Interviewer: The target is the transcriptional regulator MntR from Flavobacterium, and the binder is a nanobody. Residues are numbered straight along each chain.

Target sequence: MTPSEQEYLKQIYLYTHKQNENVSTNALALLVSTKASSVTDMVKKLAAKDLVVHNPYYGTSLSESGEREAIIILRRYLFWQLLLVRKLKIENVEAAALATQLQAVNSDMLSEKLFAFLDCPRHDIFGKFIPGSPDRK

Starting binder, the first reference: QVQLVEYGGGSVQAGGYLRLSCVASGSISSLNILGWYRQAPGKERELVASITWGGSTNYADSVKGRFTISRDNAKNTVYLQMNSLKPEDTAVYYCAAVRQRLPVDLYWGQGTQVTVSS

This is the structural model for those sequences.
């Protein structure tokens, strides 16, 4: 899974989790900072991998497997974000940009070590609940 | 809460130019992405341009090379410079802002009319 594919899954999760509705191509283009035609191409690619469900009228949502992947990616992002902000004192906007790059480092061992190092955090830098690991238990 | 107010709309002839601005106020720390959408009568709202905190920009193909998005963080303002305007650019233009957190926050302005006559 490419870093770009990971960012799409995370952003679809973040939007659909709050809105309880699918995300349009134009909204997703803003969220991932690209043009709408690129979003259309990526969503078709993700749908072919059974990671998203796309409808021309109703927009895009995550499949069950897409949601599991999105939560794993989001957890990596949030742990890096906590480290960058709370330990390294990097400003929130810059830390978000760095955490977006760091989330692509796909190592369960690193993620578990980071989680433990941060004292098993339950809330992100904004005080919002960090979703639980979909692969635990 | 975030409030977005657009300025600079109006009427111009084809080939002309306009500069839109959008002033953000309220809880504006951590806004990561700013953008401009437009909506013509009877059409869906479409993304025209976006800019990230780091300055990365994206444009719809229909405006690339003619429009420029920029931001002034000291004034909490995003701009859209619109050159070589065409009648097809006639629409209500909306400012949008994203705060990347769980869950994501997406904010909209009230819109400003741009009319380009032949």
């Amino acid at each position: 899974m490419t870093p770009s594919e990971q960012e799409y899954l995370k952003q679809i999760y973040l939007y659909t989790h709050k809105q309880n509705e699918n995300v349009s191509t134009n909204a997703l283009a803003l969220l991932v900072s690209t043009k709408a035609s690129s979003v259309t191409d990526m969503v078709k690619k993700l749908a072919a991998k059974d990671l998203v469900v796309h409808n021309p009228y109703y927009g895009t949502s995550l499949s069950e497997s897409g949601e599991r992947e999105a939560i794993i990616i989001l957890r990596r992002y949030l742990f890096w974000q906590l480290l960058l902000v709370r330990k390294l004192k990097i400003e929130n906007v810059e830390a978000a940009a760095l955490a977006t790059q760091l989330q692509a480092v796909n190592s369960d061992m690193l993620s578990e070590k980071l989680f433990a190092f941060l004292d098993c955090p339950r809330h992100d830098i904004f005080g919002k609940f960090i979703p639980g690991s979909p692969d635990r238990k | 809460q975030v409030q977005l107010v657009e300025y600079g709309g109006g009427s111009v002839q084809a080939g002309g130019y306009l500069r839109l601005s959008c002033v953000a106020s309220g809880s504006i720390s951590s806004l990561n992405i700013l953008g401009w959408y437009r909506q013509a009568p009877g059409k869906e709202r479409e993304l025209v341009a976006s800019i990230t905190w780091g300055g990365s920009t994206n444009y719809a193909d229909s405006v690339k090379g003619r429009f420029t998005i920029s931001r002034d963080n000291a004034k909490n303002t995003v701009y859209l410079q619109m050159n070589s305007l065409k009648p097809e650019d006639t629409a209500v233009y909306y400012c949008a802002a994203v705060r990347q957190r769980l869950p994501v926050d997406l904010y909209w302005g009230q819109g400003t009319q741009v009319t380009v006559s032949s």

Designer: One caution applies throughout: the structures and the binding outcomes are all computer predictions, and nobody has measured them.

Interviewer: The first mutant is Y59I/L102S, with one edit in CDR2 and one in CDR3. Can it out-bind the reference?

Designer: No, it falls far short in the predictions. In the reference, the binder's L102 packs against L14, L74 and P131 of the target, while Y59 only grazes the target's K35. The mutant's contacts can't be modelled with confidence. Serine is small and polar, so lost greasy packing at 102 is a plausible reason, but the two edits came together and neither can be blamed alone. The reference stays.

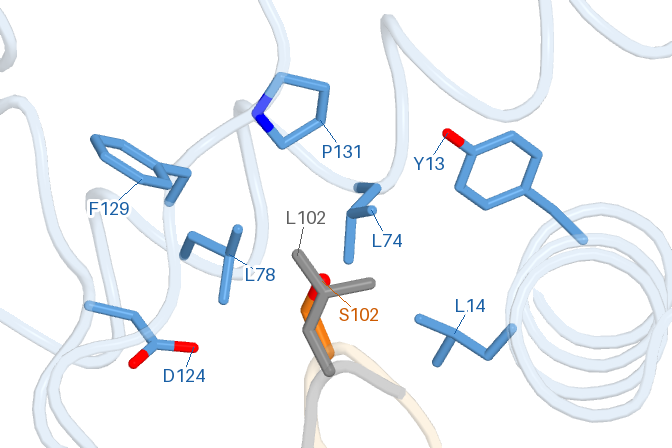
L102S, with the old side chain in gray, the new one in orange and target residues including L14, L74 and P131 in blue. These views use one predicted model apiece and draw its polar contacts as dashes; the text counts only contacts that most of the models share.

Interviewer: Next, D105G, also in CDR3. Is the interaction with the target likely to be reinforced?

Designer: No, it is likely to be badly undermined. The binder's D105 forms a salt bridge with K18, on a target helix. Glycine has no side chain, so it can't supply the negative charge that lysine attracts, and that is probably what hurts. The mutant's own contacts are uncertain. The reference is unchanged.

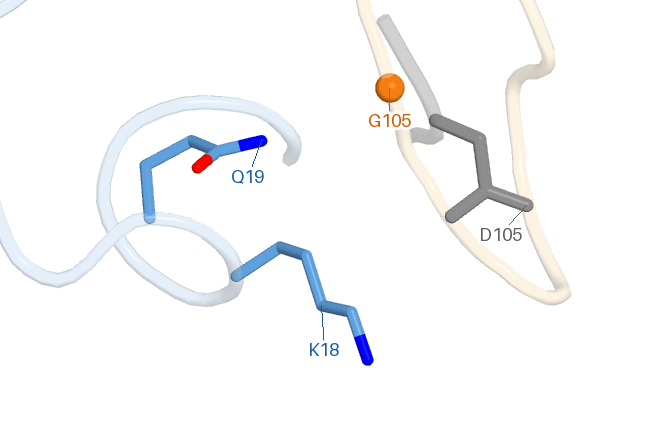
D105G beside the target's K18 and Q19.

Interviewer: Same position, but D105V. With respect to the target, does this mutant bind more tightly than the reference?

Designer: No; binding is predicted to be weaker, though the drop is not as severe as with glycine. Valine brings back some bulk but no charge, so the salt bridge with K18 is again impossible. That fits the idea that the acid matters here, although this pose is uncertain too. We keep D105.

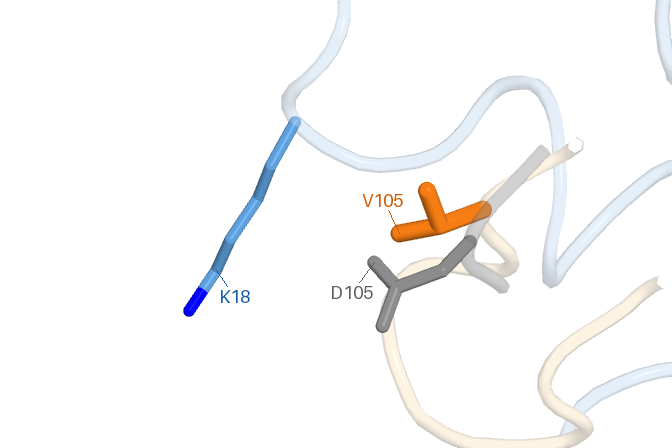
D105V beside the target's K18.

Interviewer: Over to CDR2 and N58Q. How does that alter the way the binder recognises the target?

Designer: Recognition worsens a great deal, according to the model. The side chain of N58 hydrogen-bonds to the backbone of the target's S33 and packs on S33 and T34, in a loop. Glutamine carries the same amide on a longer side chain, so the extra length may not suit this spot. No reliable contacts are predicted for Q58, so that remains a guess. N58 stays in the reference.

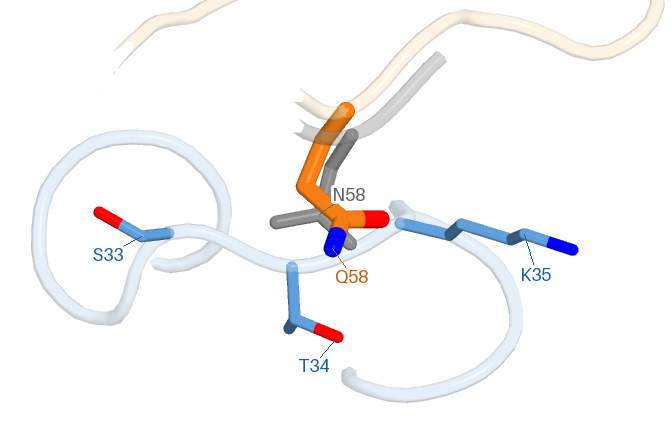
N58Q near the target's S33, T34 and K35.

Interviewer: Could you give me your verdict on P103E, in CDR3: a help, a hindrance, or neither?

Designer: A hindrance, and a large one by prediction. P103 packs on the target's K18. An acid near a lysine sounds attractive on paper, yet the mutant scarcely resembles a good binder in the model, and its contacts are too uncertain to say why. The reference keeps its proline.

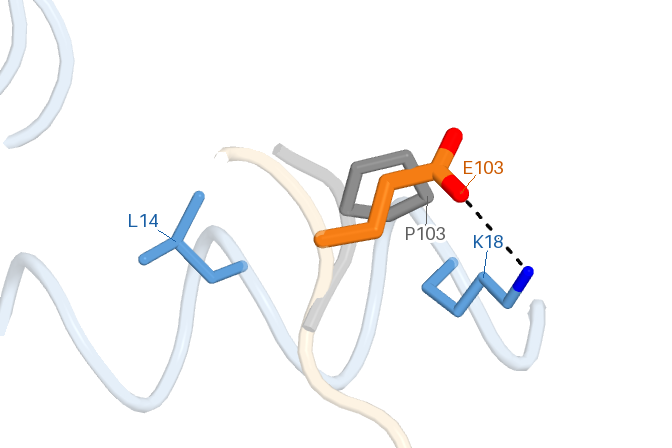
P103E near the target's L14 and K18.

Interviewer: Does Q100M, again in CDR3, cost us anything in binding to the target?

Designer: Yes, much of the binding is expected to be lost. That is notable, because Q100 makes only light contact with the target's Q11, L31 and F126. Methionine swaps a polar side chain for a greasy one, which may be a poor match for Q11, but the new pose is unclear. Q100 remains.

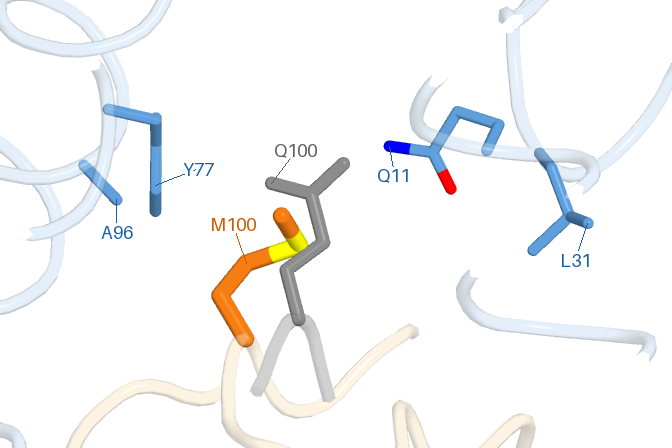
Q100M with the target's Q11, L31, Y77 and A96.

Interviewer: In CDR1, there is I33Y. Can that mutant out-bind the reference?

Designer: No, it falls far short in the predictions. The binder's I33 packs on L30 and L31 of a target helix. Tyrosine is much larger, and perhaps there isn't room for it, though the model gives no dependable contacts to confirm that. I33 stays for now.

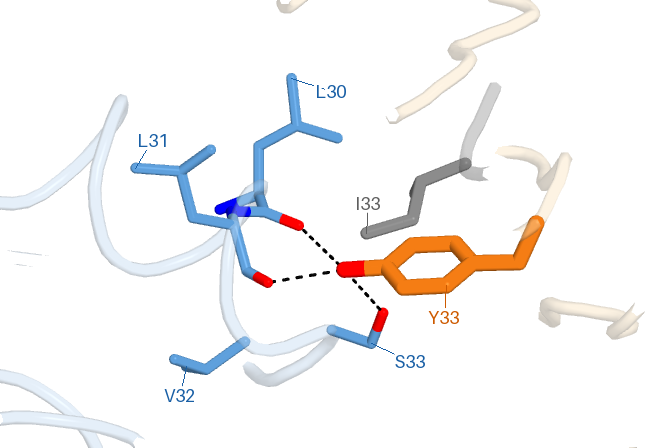
I33Y near the target's L30, L31, V32 and S33.

Interviewer: Back to position 100, this time with Q100R. Is the interaction likely to be reinforced?

Designer: No, it is likely to be strongly undermined. Arginine is polar, as glutamine is, but longer and positively charged. With methionine failing as well, neither a greasy nor a charged replacement is favored here. The contacts of R100 are uncertain, so the cause is open. The reference doesn't move.

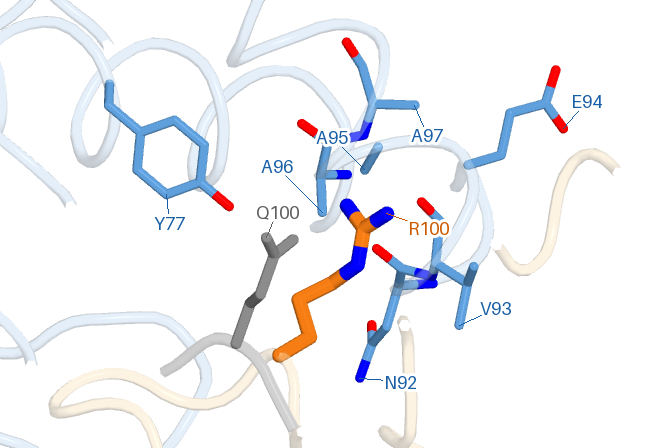
Q100R laid onto the earlier design's pose, with target residues including Y77, N92, V93 and E94.

Interviewer: Now a pair in CDR3, A96G/L102T. Does this mutant bind more tightly than the reference?

Designer: No; binding is predicted to be weaker. At 102, threonine keeps its packing on the target's L14 and gains a hydrogen bond to D124, but loses L74 and P131. G96 merely brushes L30, just as A96 did. Elsewhere, I33 loses its packing on L30 and L31, and L47 loses its backbone hydrogen bond to N26, while L106 picks up packing on L30 and L31. The losses may outweigh the gains, but the edits can't be separated. Neither is carried forward.

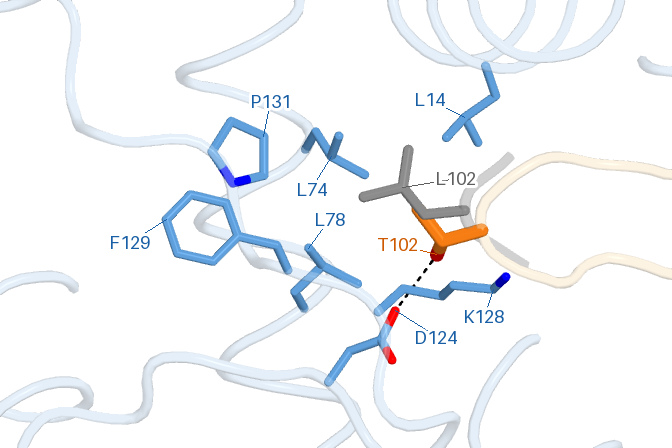
L102T with target residues including L14, L74, D124 and P131.

Interviewer: What about I33L? It's a subtle edit. How does it alter recognition of the target?

Designer: Recognition worsens sharply in the prediction. Leucine is as greasy as isoleucine and the same size, but branches differently, so shape may matter against L30 and L31. The mutant's contacts aren't clear enough to settle it. I33 stays.

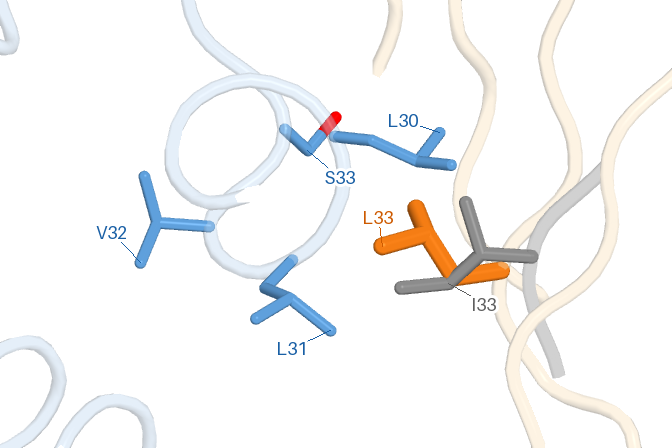
I33L near the target's L30, L31, V32 and S33.

Interviewer: Position 103 again, now P103Y. Your verdict: help, hindrance, or neither?

Designer: A help, the model predicts. Y103 keeps the packing on K18 and adds L14, probably because its large aromatic ring offers more surface than proline. Nearby, Q100 gains a hydrogen bond to the target's Q11, and the backbone of V104 gains one to Q19. L102 gives up its packing on L74. P103Y is carried forward, so the reference now has Y103.

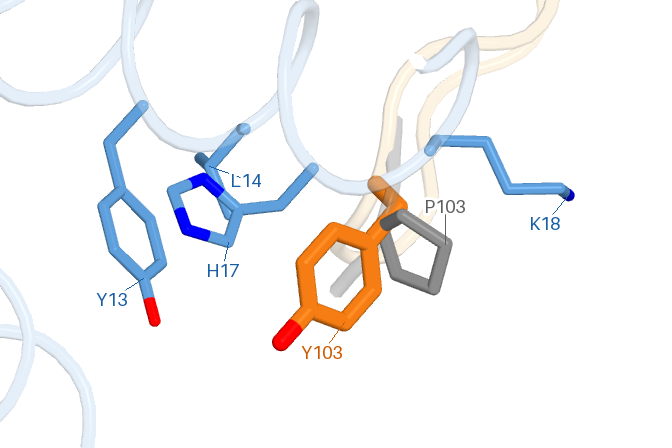
P103Y with the target's Y13, L14, H17 and K18.

Interviewer: On that new reference, W53F in CDR2. Does it cost us anything in binding?

Designer: No real cost; predicted binding holds at about the same level. Neither W53 in this reference nor F53 in the mutant has a steady contact with the target, which would explain why exchanging one aromatic for another hardly registers. With nothing gained, W53 stays.

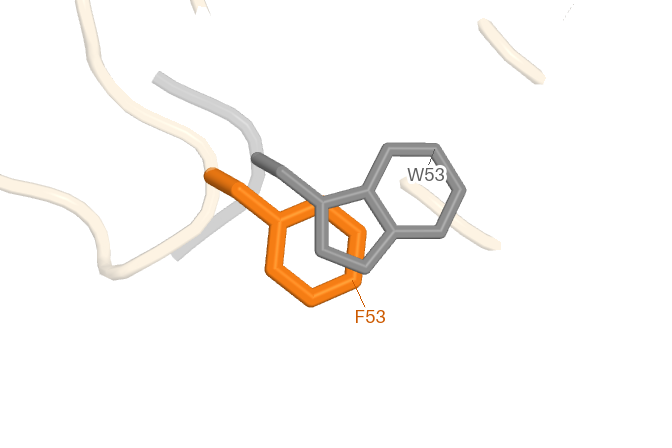
W53F, with no target residue close enough to be drawn.

Interviewer: Then I33L/R101F, joining CDR1 and CDR3. Can it out-bind the reference?

Designer: No, it is predicted to fall far short. In the reference, I33 packs on the target's L30 and L31, and R101 packs on F126. The mutant's contacts are uncertain at both positions. I33L was already unfavorable alone in the earlier reference, so this pair tells us little about R101F itself. Both edits are dropped.

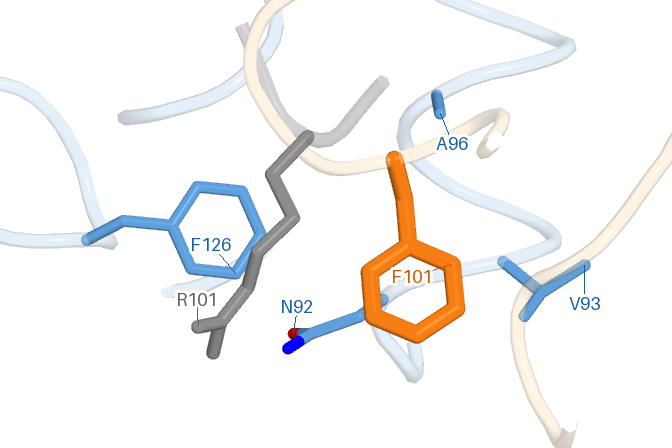
R101F near the target's N92, V93, A96 and F126.

Interviewer: Let's return to 102 with L102N alone. Is the interaction likely to be reinforced?

Designer: No, it is likely to be heavily undermined, even though the contacts look respectable. L102 packs on the target's L14 and K128. N102 instead hydrogen-bonds to Q81 and D124 and packs on L78 and F126, while Y103 gains packing on K128. Those contacts don't explain the poor outcome. The reference keeps L102.

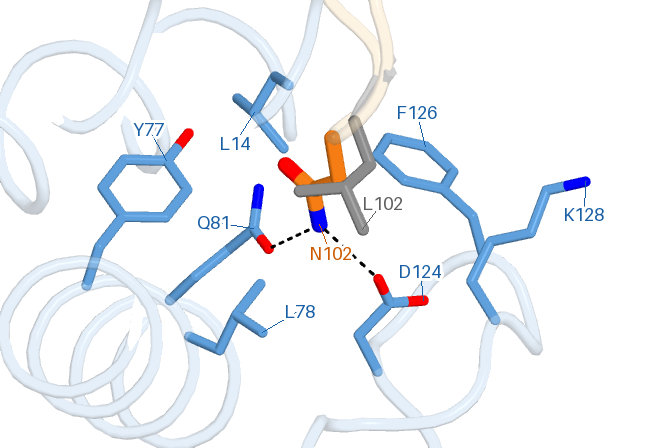
L102N with target residues including L14, Q81, D124 and F126.

Interviewer: And if that edit is paired with one in CDR1, as I33N/L102N? Does this mutant bind more tightly than the reference?

Designer: Yes, it is predicted to bind more tightly. N102 again hydrogen-bonds to Q81 and D124 and packs on F126. The side chain of N33 now hydrogen-bonds to the backbone of the target's L30 and L31, while still packing on L30. L47 loses its packing on L30. Since L102N alone did badly, adding I33N makes the difference in this pairing, plausibly because its polar amide can reach the helix backbone. I33N alone remains untested. Both edits join the reference.

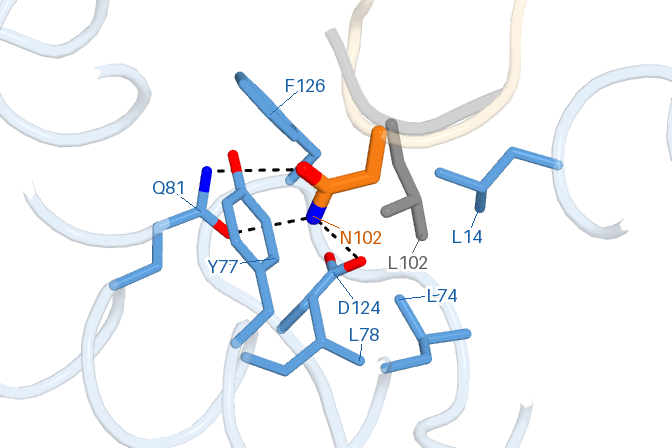
L102N in the paired mutant, with target residues including Q81, D124 and F126.

Interviewer: Next door in CDR1 is L34F. How does it alter recognition?

Designer: Recognition improves, by prediction. The contacts at 34 don't show why: F34 only skims the target's L30, as L34 did. Beside it, the binder's N33 gains a hydrogen bond to the target's S33 and loses the one to the backbone of L31. L34F is carried forward.

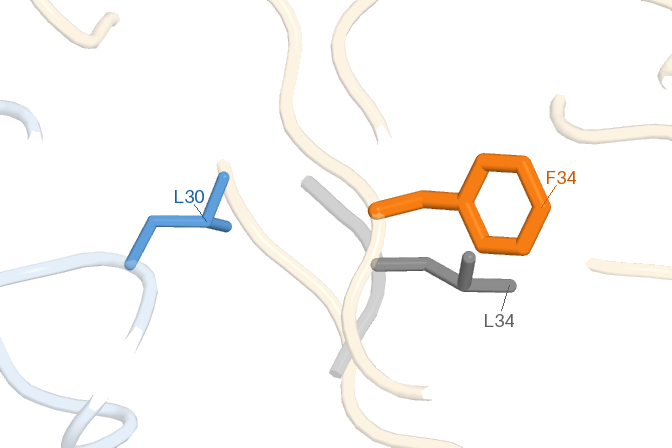
L34F beside the target's L30.

Interviewer: And R101G in CDR3: help, hindrance, or neither?

Designer: A hindrance, and a severe one in the predictions. R101 packs on the target's F126, whereas G101 barely meets L14. The damage spreads: Q100 loses its hydrogen bond to Q11, and Y103 loses its packing on Y13 and L14. N102 gains only L78. Having no side chain, glycine can't replace the arginine's packing, and it may leave the loop less well held. R101 stays.

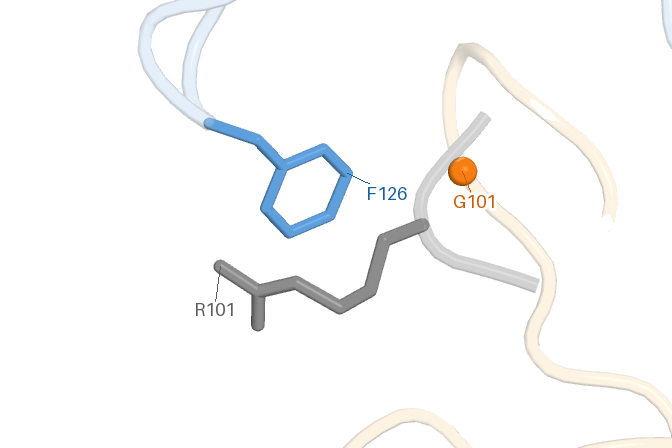
R101G near the target's F126.

Interviewer: So which design stands as the best?

Designer: The reference carrying P103Y, I33N, L102N and L34F. It is predicted to bind far better than the starting binder, with a confidently modelled interface.

Final binder: QVQLVEYGGGSVQAGGYLRLSCVASGSISSLNNFGWYRQAPGKERELVASITWGGSTNYADSVKGRFTISRDNAKNTVYLQMNSLKPEDTAVYYCAAVRQRNYVDLYWGQGTQVTVSS

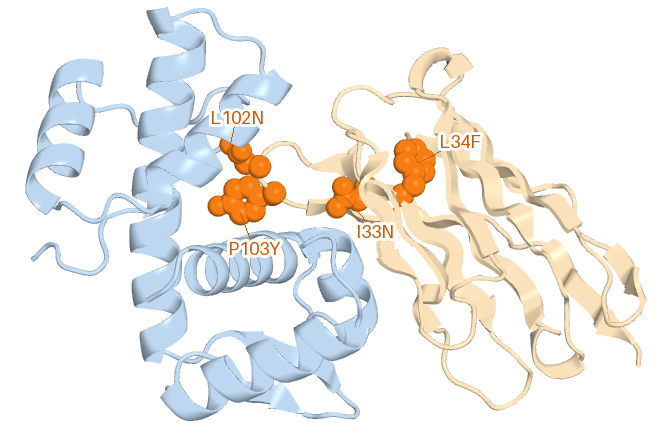
The whole complex, with the target in pale blue, the binder in pale orange and the side chains that differ from the start as orange spheres.

Interviewer: What, then, does this target want from a binder?

Designer: The predictions favor a CDR3 that mixes charge, aromatic surface and polar groups. Keep an acid at 105 for the target's K18; both uncharged replacements weaken binding. At 103, favor a broad aromatic such as tyrosine over L14 and K18, and avoid glutamate. Keep glutamine at 100, where methionine and arginine both do badly, and arginine at 101, where glycine loses the packing on F126.

Positions 33 and 102 should be read together. Asparagine at both is favored, reaching the backbone of L30 at one end and Q81 and D124 at the other, but asparagine at 102 with isoleucine at 33 is not. Tyrosine and leucine at 33 are best avoided. Serine and threonine at 102 appeared only in losing pairs, so the doubt there remains.

In CDR2, keep asparagine at 58 for the backbone of the target's S33; the longer glutamine is disfavored. Position 53 accepts either tryptophan or phenylalanine. Phenylalanine at 34 is favored too, though its contacts don't tell us why.